Designing a minibinder against a DUF6841 domain-containing protein

The target is a DUF6841 domain-containing protein from Curtobacterium.

Target sequence: MHDISHTTRPTAELTEWFFDDYLPAWTGAALRDDPAFIGAYWASPLWVGDDHGAATLMPDDNAVRQWAAGTFARLRDSGYARTEVLDRRVVAHTTNGGTVEVLWSRVRHDGTEIERLAVHFTVMRTQAGIRAVAIQALGTDASTL

Starting binder sequence: MSERRRRDAERRRRKLLRRLGRLQAELRRLEAQGAGDPDIARQIKGTRAQIFATKANLKMPYF

In silico complex, binder last:
Amino acid sequence: MHDISHTTRPTAELTEWFFDDYLPAWTGAALRDDPAFIGAYWASPLWVGDDHGAATLMPDDNAVRQWAAGTFARLRDSGYARTEVLDRRVVAHTTNGGTVEVLWSRVRHDGTEIERLAVHFTVMRTQAGIRAVAIQALGTDASTL
Amino acid sequence: MSERRRRDAERRRRKLLRRLGRLQAELRRLEAQGAGDPDIARQIKGTRAQIFATKANLKMPYF
Repeated sequence: MHDISHTTRPTAELTEWFFDDYLPAWTGAALRDDPAFIGAYWASPLWVGDDHGAATLMPDDNAVRQWAAGTFARLRDSGYARTEVLDRRVVAHTTNGGTVEVLWSRVRHDGTEIERLAVHFTVMRTQAGIRAVAIQALGTDASTL
Repeated sequence: MSERRRRDAERRRRKLLRRLGRLQAELRRLEAQGAGDPDIARQIKGTRAQIFATKANLKMPYF
């Protein structure tokens, strides 16, 4: 007996949510300097981390929004124009959640690369809808995941 | 370019450190007024959230 809930329909839903909804919305919000959008896509509390020390728990919507505002300001100062997806891996673990792994390049208006990140999202369907609940990022020079 | 990225990171870090200093001063000023006033208490909570987020941005430069 195989459980196929991980492979087709739920994976397609996560992929569409992330790449057709979240990522364009994030890009637009970053260009407009509008962190208020984030609550439709990121949960609170939210675990975030990278390779600089212990992970940080963002305890509520205000902390999450203020943190996103800082990220947007940094990217605007760097000349951010768009995110280019270089590789992706999406796995639904249940009908209500899964993992999105993405390798992306943040690019300036002049075409140069600001940074390249391997990012891991834990994504869950909450009472409010599909949300990222934990996010990890790693700076990299890689071409694939 | 490694050198451009280093200069940008240094400018960003200085901006964040200045913002942190301003927020910490604002928090001290609000605390001196007393959290018994509901409006002051609300402002203290907001300022603490901004301090928290600014420290997180200093800690995690890739987000």

Every structure and binding outcome here is computed, and none comes from a measurement.

1. Could you tell me whether Y62V, in the binder's C-terminal loop, tends to improve or spoil binding? It tends to spoil predicted binding, so the starting design remains the running best. Valine replaces a broad aromatic ring with a small branched side chain. Neither design can be placed reliably on the target, however, so there are no contacts to explain the difference.

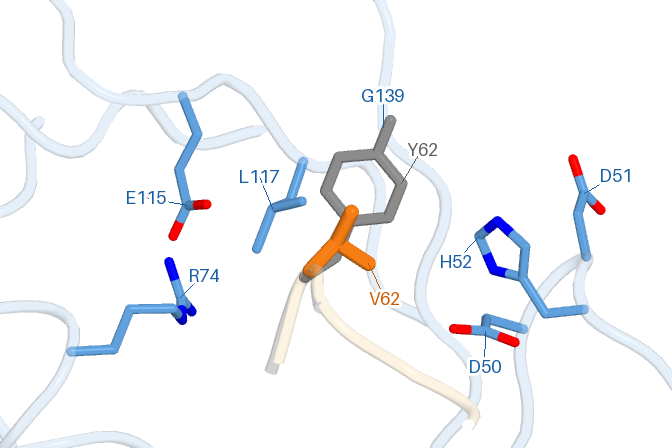
Y62V near target D50, H52, R74 and L117, with the old side chain in gray, the new one in orange and target residues in blue. These views use one predicted model apiece and draw its polar contacts as dashes; only those that persist from model to model count as bonds in the text.

2. Does K59E/Y62L leave binding intact? No, it is predicted to impair binding, and the starting design stays. This variant reverses a charge at the end of the binder's second helix and again removes the ring at position 62. Its placement is uncertain, like that of the starting design, and the effects of the two substitutions cannot be separated.

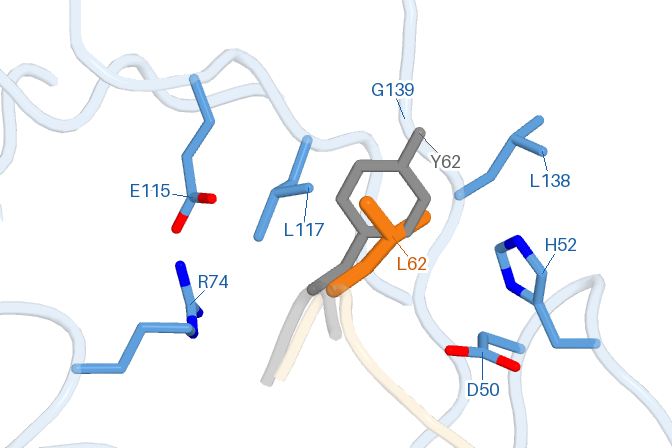
Y62L, shown with target D50, H52, R74, L117 and L138.

3. In your opinion, does R5S/G46E push the binder's affinity up or down? Up, in the prediction, and this variant becomes the running best. The binder now takes a well-defined position: S5, in its first helix, grazes target R108, E113 and I114, while E46, in its second, hydrogen-bonds to target Q66. Serine may relieve crowding or repulsion near target R108, and replacing glycine may steady the helix, but either substitution could account for the gain.

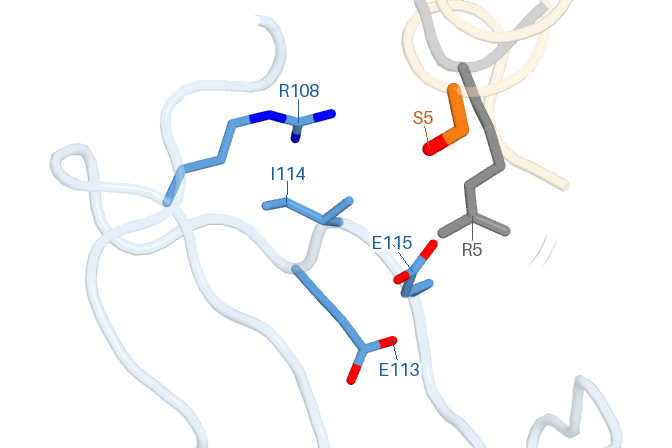
R5S beside target R108, E113, I114 and E115.

4. Does E31R/M60F strengthen or weaken the complex? It weakens the modelled complex and is set aside. Binder position 31, in the first helix, makes no lasting contact with either side chain. In the loop, M60 lies against target V48, G49, D50, T56 and W67, and phenylalanine keeps all of these except W67. A rigid ring may fit less well than flexible methionine, although the charge reversal at 31 could also matter.

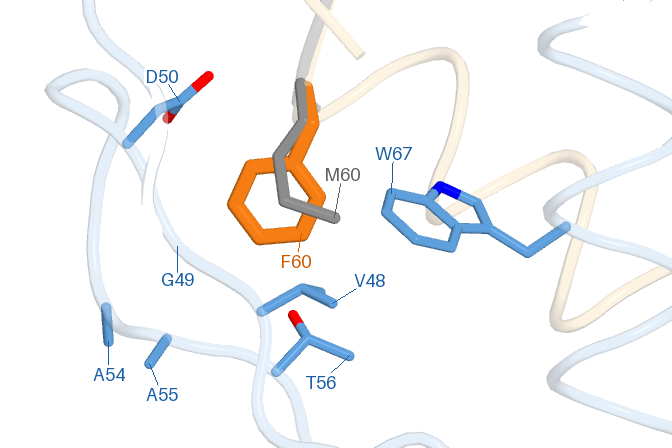
M60F among target V48, G49, D50, T56 and W67.

5. F63T: good idea or bad idea for binding? Bad idea; predicted binding drops sharply, and the running best keeps F63. This last residue of the binder rests against target G49, W67, I135, Q136 and A137, while its backbone hydrogen-bonds to target R74. With threonine, the binder has no dependable placement. A small polar side chain probably cannot fill this largely hydrophobic site, which suggests that the ring is an anchor.

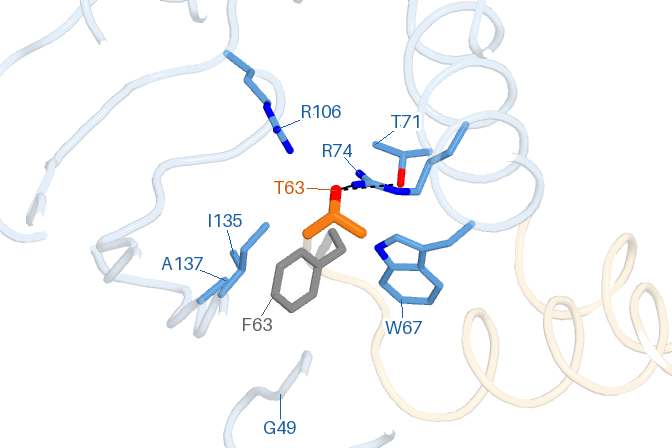
F63T with target G49, W67, R74, I135 and A137.

6. Would you say that R12K/F63A tends to improve or spoil binding? It is predicted to spoil it badly, and neither substitution is kept. In the running best, R12 of the first helix lies against target R74, a like charge. Lysine preserves that charge, whereas alanine strips away the ring at 63, and the binding mode becomes uncertain. Given F63T, the missing ring is the likelier cause, though R12K is not tested alone.

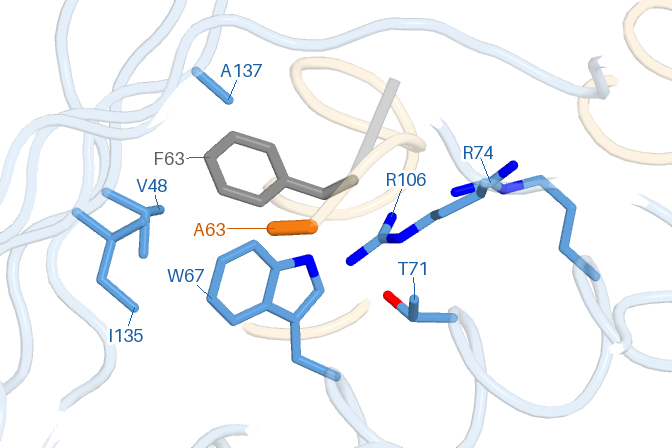
F63A with target W67, T71, R74, I135 and A137.

7. Does binding survive R4D/D8G intact? No, computed binding suffers, and the running best stands. In the binder's first helix, R4 forms a salt bridge with target D110 and leans on target R108 despite their like charges, while D8 pairs with that same R108. The variant removes both bridging side chains and no longer docks convincingly. Lost charge pairing is a plausible reason, and glycine may also loosen the helix.

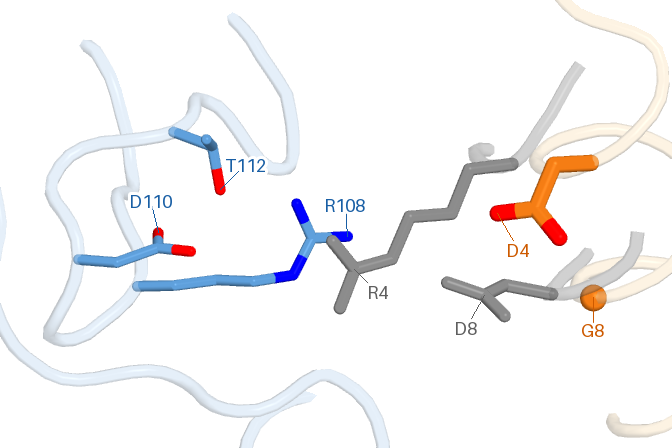
R4D/D8G near target R108, D110 and T112.

8. Which way do you think S5R/E46I pushes affinity, up or down? Down, by prediction, so S5 and E46 stay. The restored arginine reaches target D141 in a salt bridge, but binder R4 loses its own bridge to target D110. Isoleucine gives up the hydrogen bond to target Q66 and finds no stable contact in return. The new salt bridge apparently does not repay these losses.

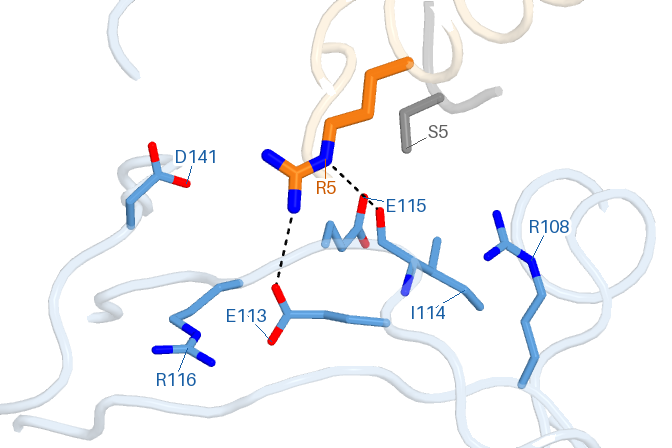
S5R with target R108, E113, I114 and D141.

9. Does M60Y/P61Q strengthen or weaken the complex with the target? It is expected to weaken it, and the running best is unchanged. Binder M60 normally covers the target patch around V48 and W67, and P61 touches target H52. With both loop residues replaced, the binder's position is unresolved. Together with the M60F variant, this hints that an aromatic ring fits poorly at 60, though neither variant isolates it.

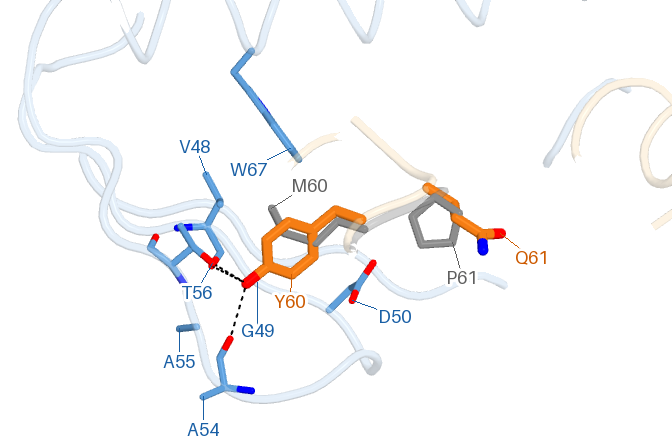
M60Y/P61Q, shown with target V48, G49, D50, T56 and W67.

10. How about P61Y, good idea or bad idea for binding? Bad idea; modelled binding drops, and proline stays. Tyrosine still rests on target H52, and its backbone adds a hydrogen bond to target D50. Elsewhere, though, binder E46 loses its hydrogen bond to target Q66. The larger residue may shift how the binder sits, so that a local gain carries a distant cost.

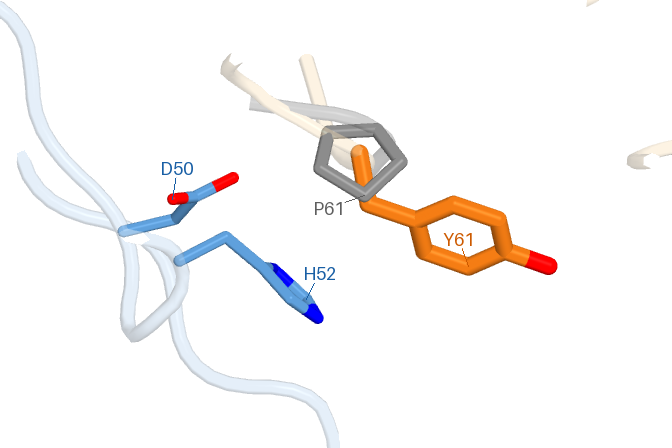
P61Y beside target D50 and H52.

11. Could you tell me whether D8E/P61Q tends to improve or spoil binding? It seems to do neither in the prediction, so the running best is retained. Binder E8 keeps the salt bridge to target R108 and also hydrogen-bonds to target S78. Binder Q61 stays against target H52, hydrogen-bonds to it, and bonds through its backbone to target D50. Binder A53 gains contact with target W67, and binder Y62 with target D50 and L138. These added contacts leave the level outcome unexplained.

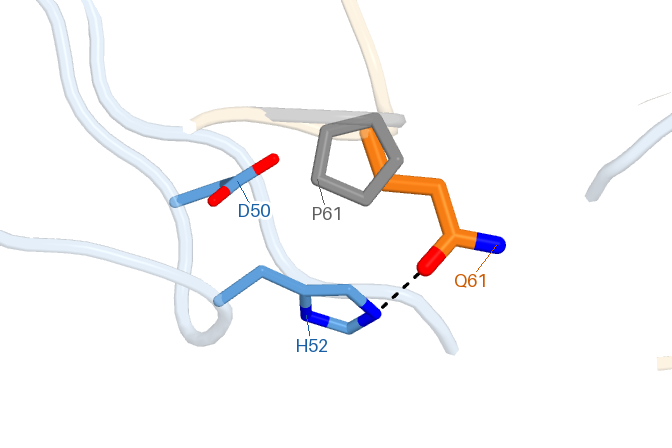
P61Q beside target D50 and H52.

12. Does F63V leave binding intact? No, it impairs predicted binding and is dropped. Valine is hydrophobic, yet like threonine and alanine it leaves the binder without a reliable placement, although the setback is smaller. The target site around W67, I135 and A137 seems to need the size or flat shape of phenylalanine as well as its nonpolar character.

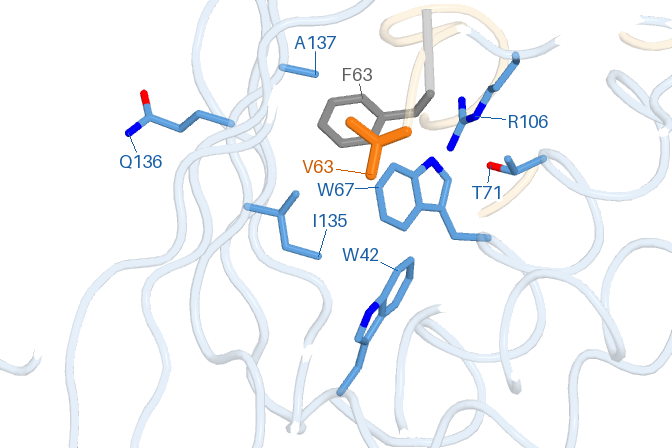
F63V among target W67, I135, Q136 and A137.

13. I'd welcome your opinion: does F52L/N57H push affinity up or down? Up, as computed, and this pair in the second helix joins the running best. Leucine keeps target M58 and P59 but lets go of T56 and A63. Histidine retains asparagine's contacts with target W67 and G70, extends to T71, and hydrogen-bonds to the backbone of W67 and T71. Binder A49 now meets target N62 and A63, and binder Q50 meets target Q66. The binder's helix may be seated more closely, but neither substitution can take sole credit.

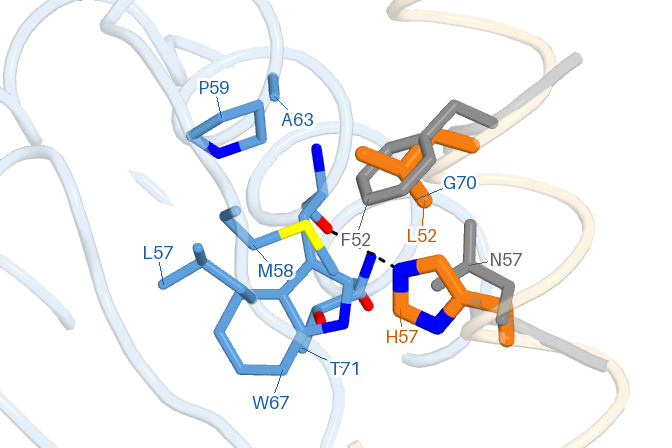
F52L/N57H with target M58, P59, W67, G70 and T71.

14. Is the complex strengthened or weakened by R4L/K59R? Weakened, according to the prediction, so neither substitution is carried forward. Leucine loses the salt bridge to target D110 and the contact with target R108. Arginine at 59 preserves lysine's hydrogen bonds to target T56 and the backbone of target A54, but no longer lies against target H52. Both positions give something up, and either could be responsible.

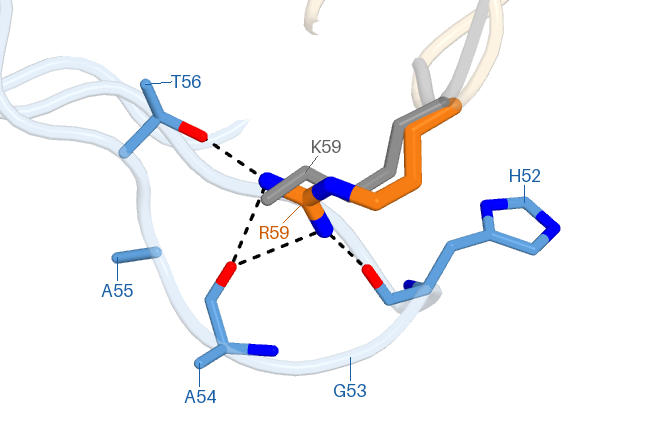
K59R near target H52, A54 and T56.

15. And M60L, good idea or bad idea for binding? Bad idea; predicted binding falls, and methionine stays. In the running best, M60 touches target V48, G49 and D50. Leucine keeps these and adds target W67, while binder A56 gains target T56. However, binder A49 parts from target A63, and binder K59 from target H52. The branched side chain may nudge its neighbours out of place, but the contacts give no clear explanation.

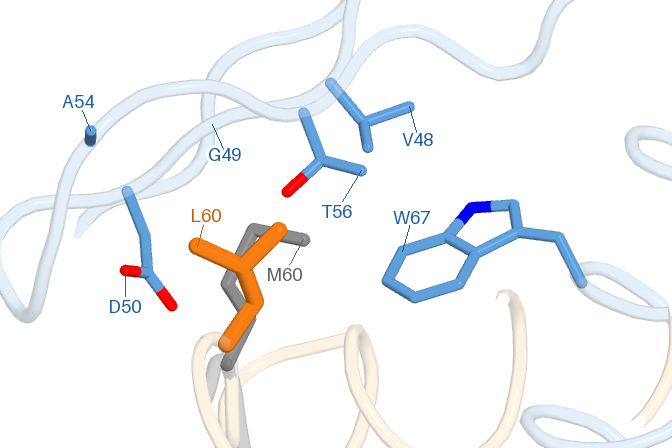
M60L among target V48, G49, D50, T56 and W67.

16. Would you let me know whether R12W tends to improve or spoil binding? It tends to improve predicted binding, and the variant becomes the running best. Arginine hydrogen-bonds to the backbone of target G70 but holds a positive charge beside target R74. Tryptophan gives up that bond and spreads across target A73, R74 and D77, probably replacing repulsion with broad packing. Binder S5 also gains hydrogen bonds to target R108 and the backbone of target I114.

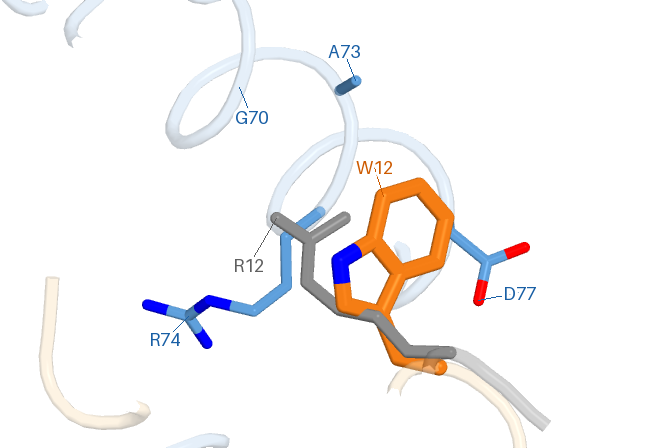
R12W with target G70, A73, R74 and D77.

17. Does S5K/H57F leave binding intact? No, it severely impairs predicted binding, and the running best holds. Lysine loses serine's hydrogen bonds to target R108 and the backbone of E113 and I114, and only brushes target E113 to E115. Phenylalanine still covers target W67, G70 and T71 but cannot make histidine's hydrogen bonds. Binder R4 also loses its bridge to target D110, though binder A56 gains target T56. Lost polar contacts probably explain the fall, with each substitution's share unknown.

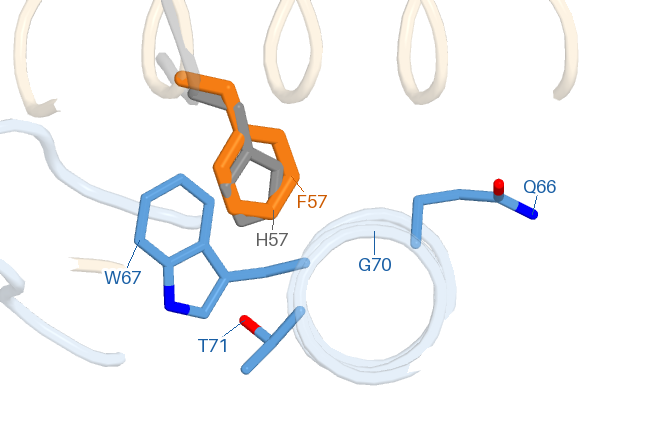
H57F beside target Q66, W67, G70 and T71.

The best design overall is variant 16, which carries R5S/R12W/G46E/F52L/N57H. It has a confidently modelled interface and is predicted to bind far better than the starting design.

Final binder sequence: MSERSRRDAERWRRKLLRRLGRLQAELRRLEAQGAGDPDIARQIKETRAQILATKAHLKMPYF

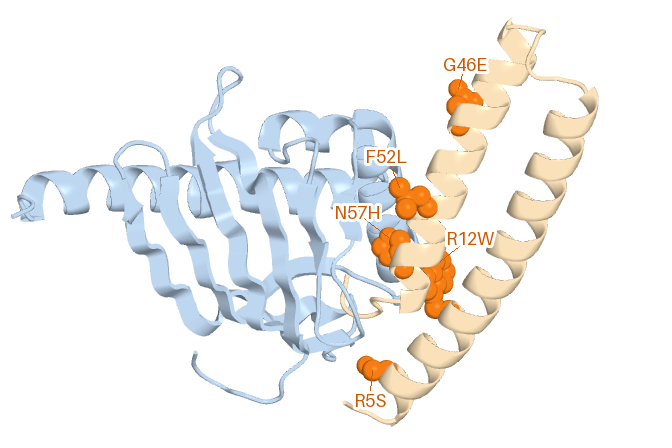
The whole final complex, with the target in pale blue, the binder in pale orange and side chains that differ from the start as orange spheres.

What does this target want from a binder? In the binder's C-terminal loop, the predictions favor a large aromatic residue at 63, with phenylalanine set against target W67, I135 and A137. They also favor flexible methionine at 60 and, more tentatively, tyrosine at 62, which lies against target D50, H52, L117, L138 and G139.

In the binder's first helix, they favor small, polar serine at 5 and a broad, uncharged ring at 12, beside target R74. Complementary charges surround these: binder R4 pairs with target D110, binder D8 with target R108, and binder R11 and K15 with target D77. In the second helix, they favor leucine at 52, a hydrogen-bonding histidine at 57 and lysine at 59. Among the helix positions, only 12 is tested alone, and binder E46 has no steady contact in the final complex.

The predictions argue most clearly against shrinking binder F63. They also disfavor leucine at 60 and tyrosine at 61 and, on the evidence of paired substitutions, rings at 60, long positive side chains at 5, a purely nonpolar ring at 57 and loss of the salt bridge at 4.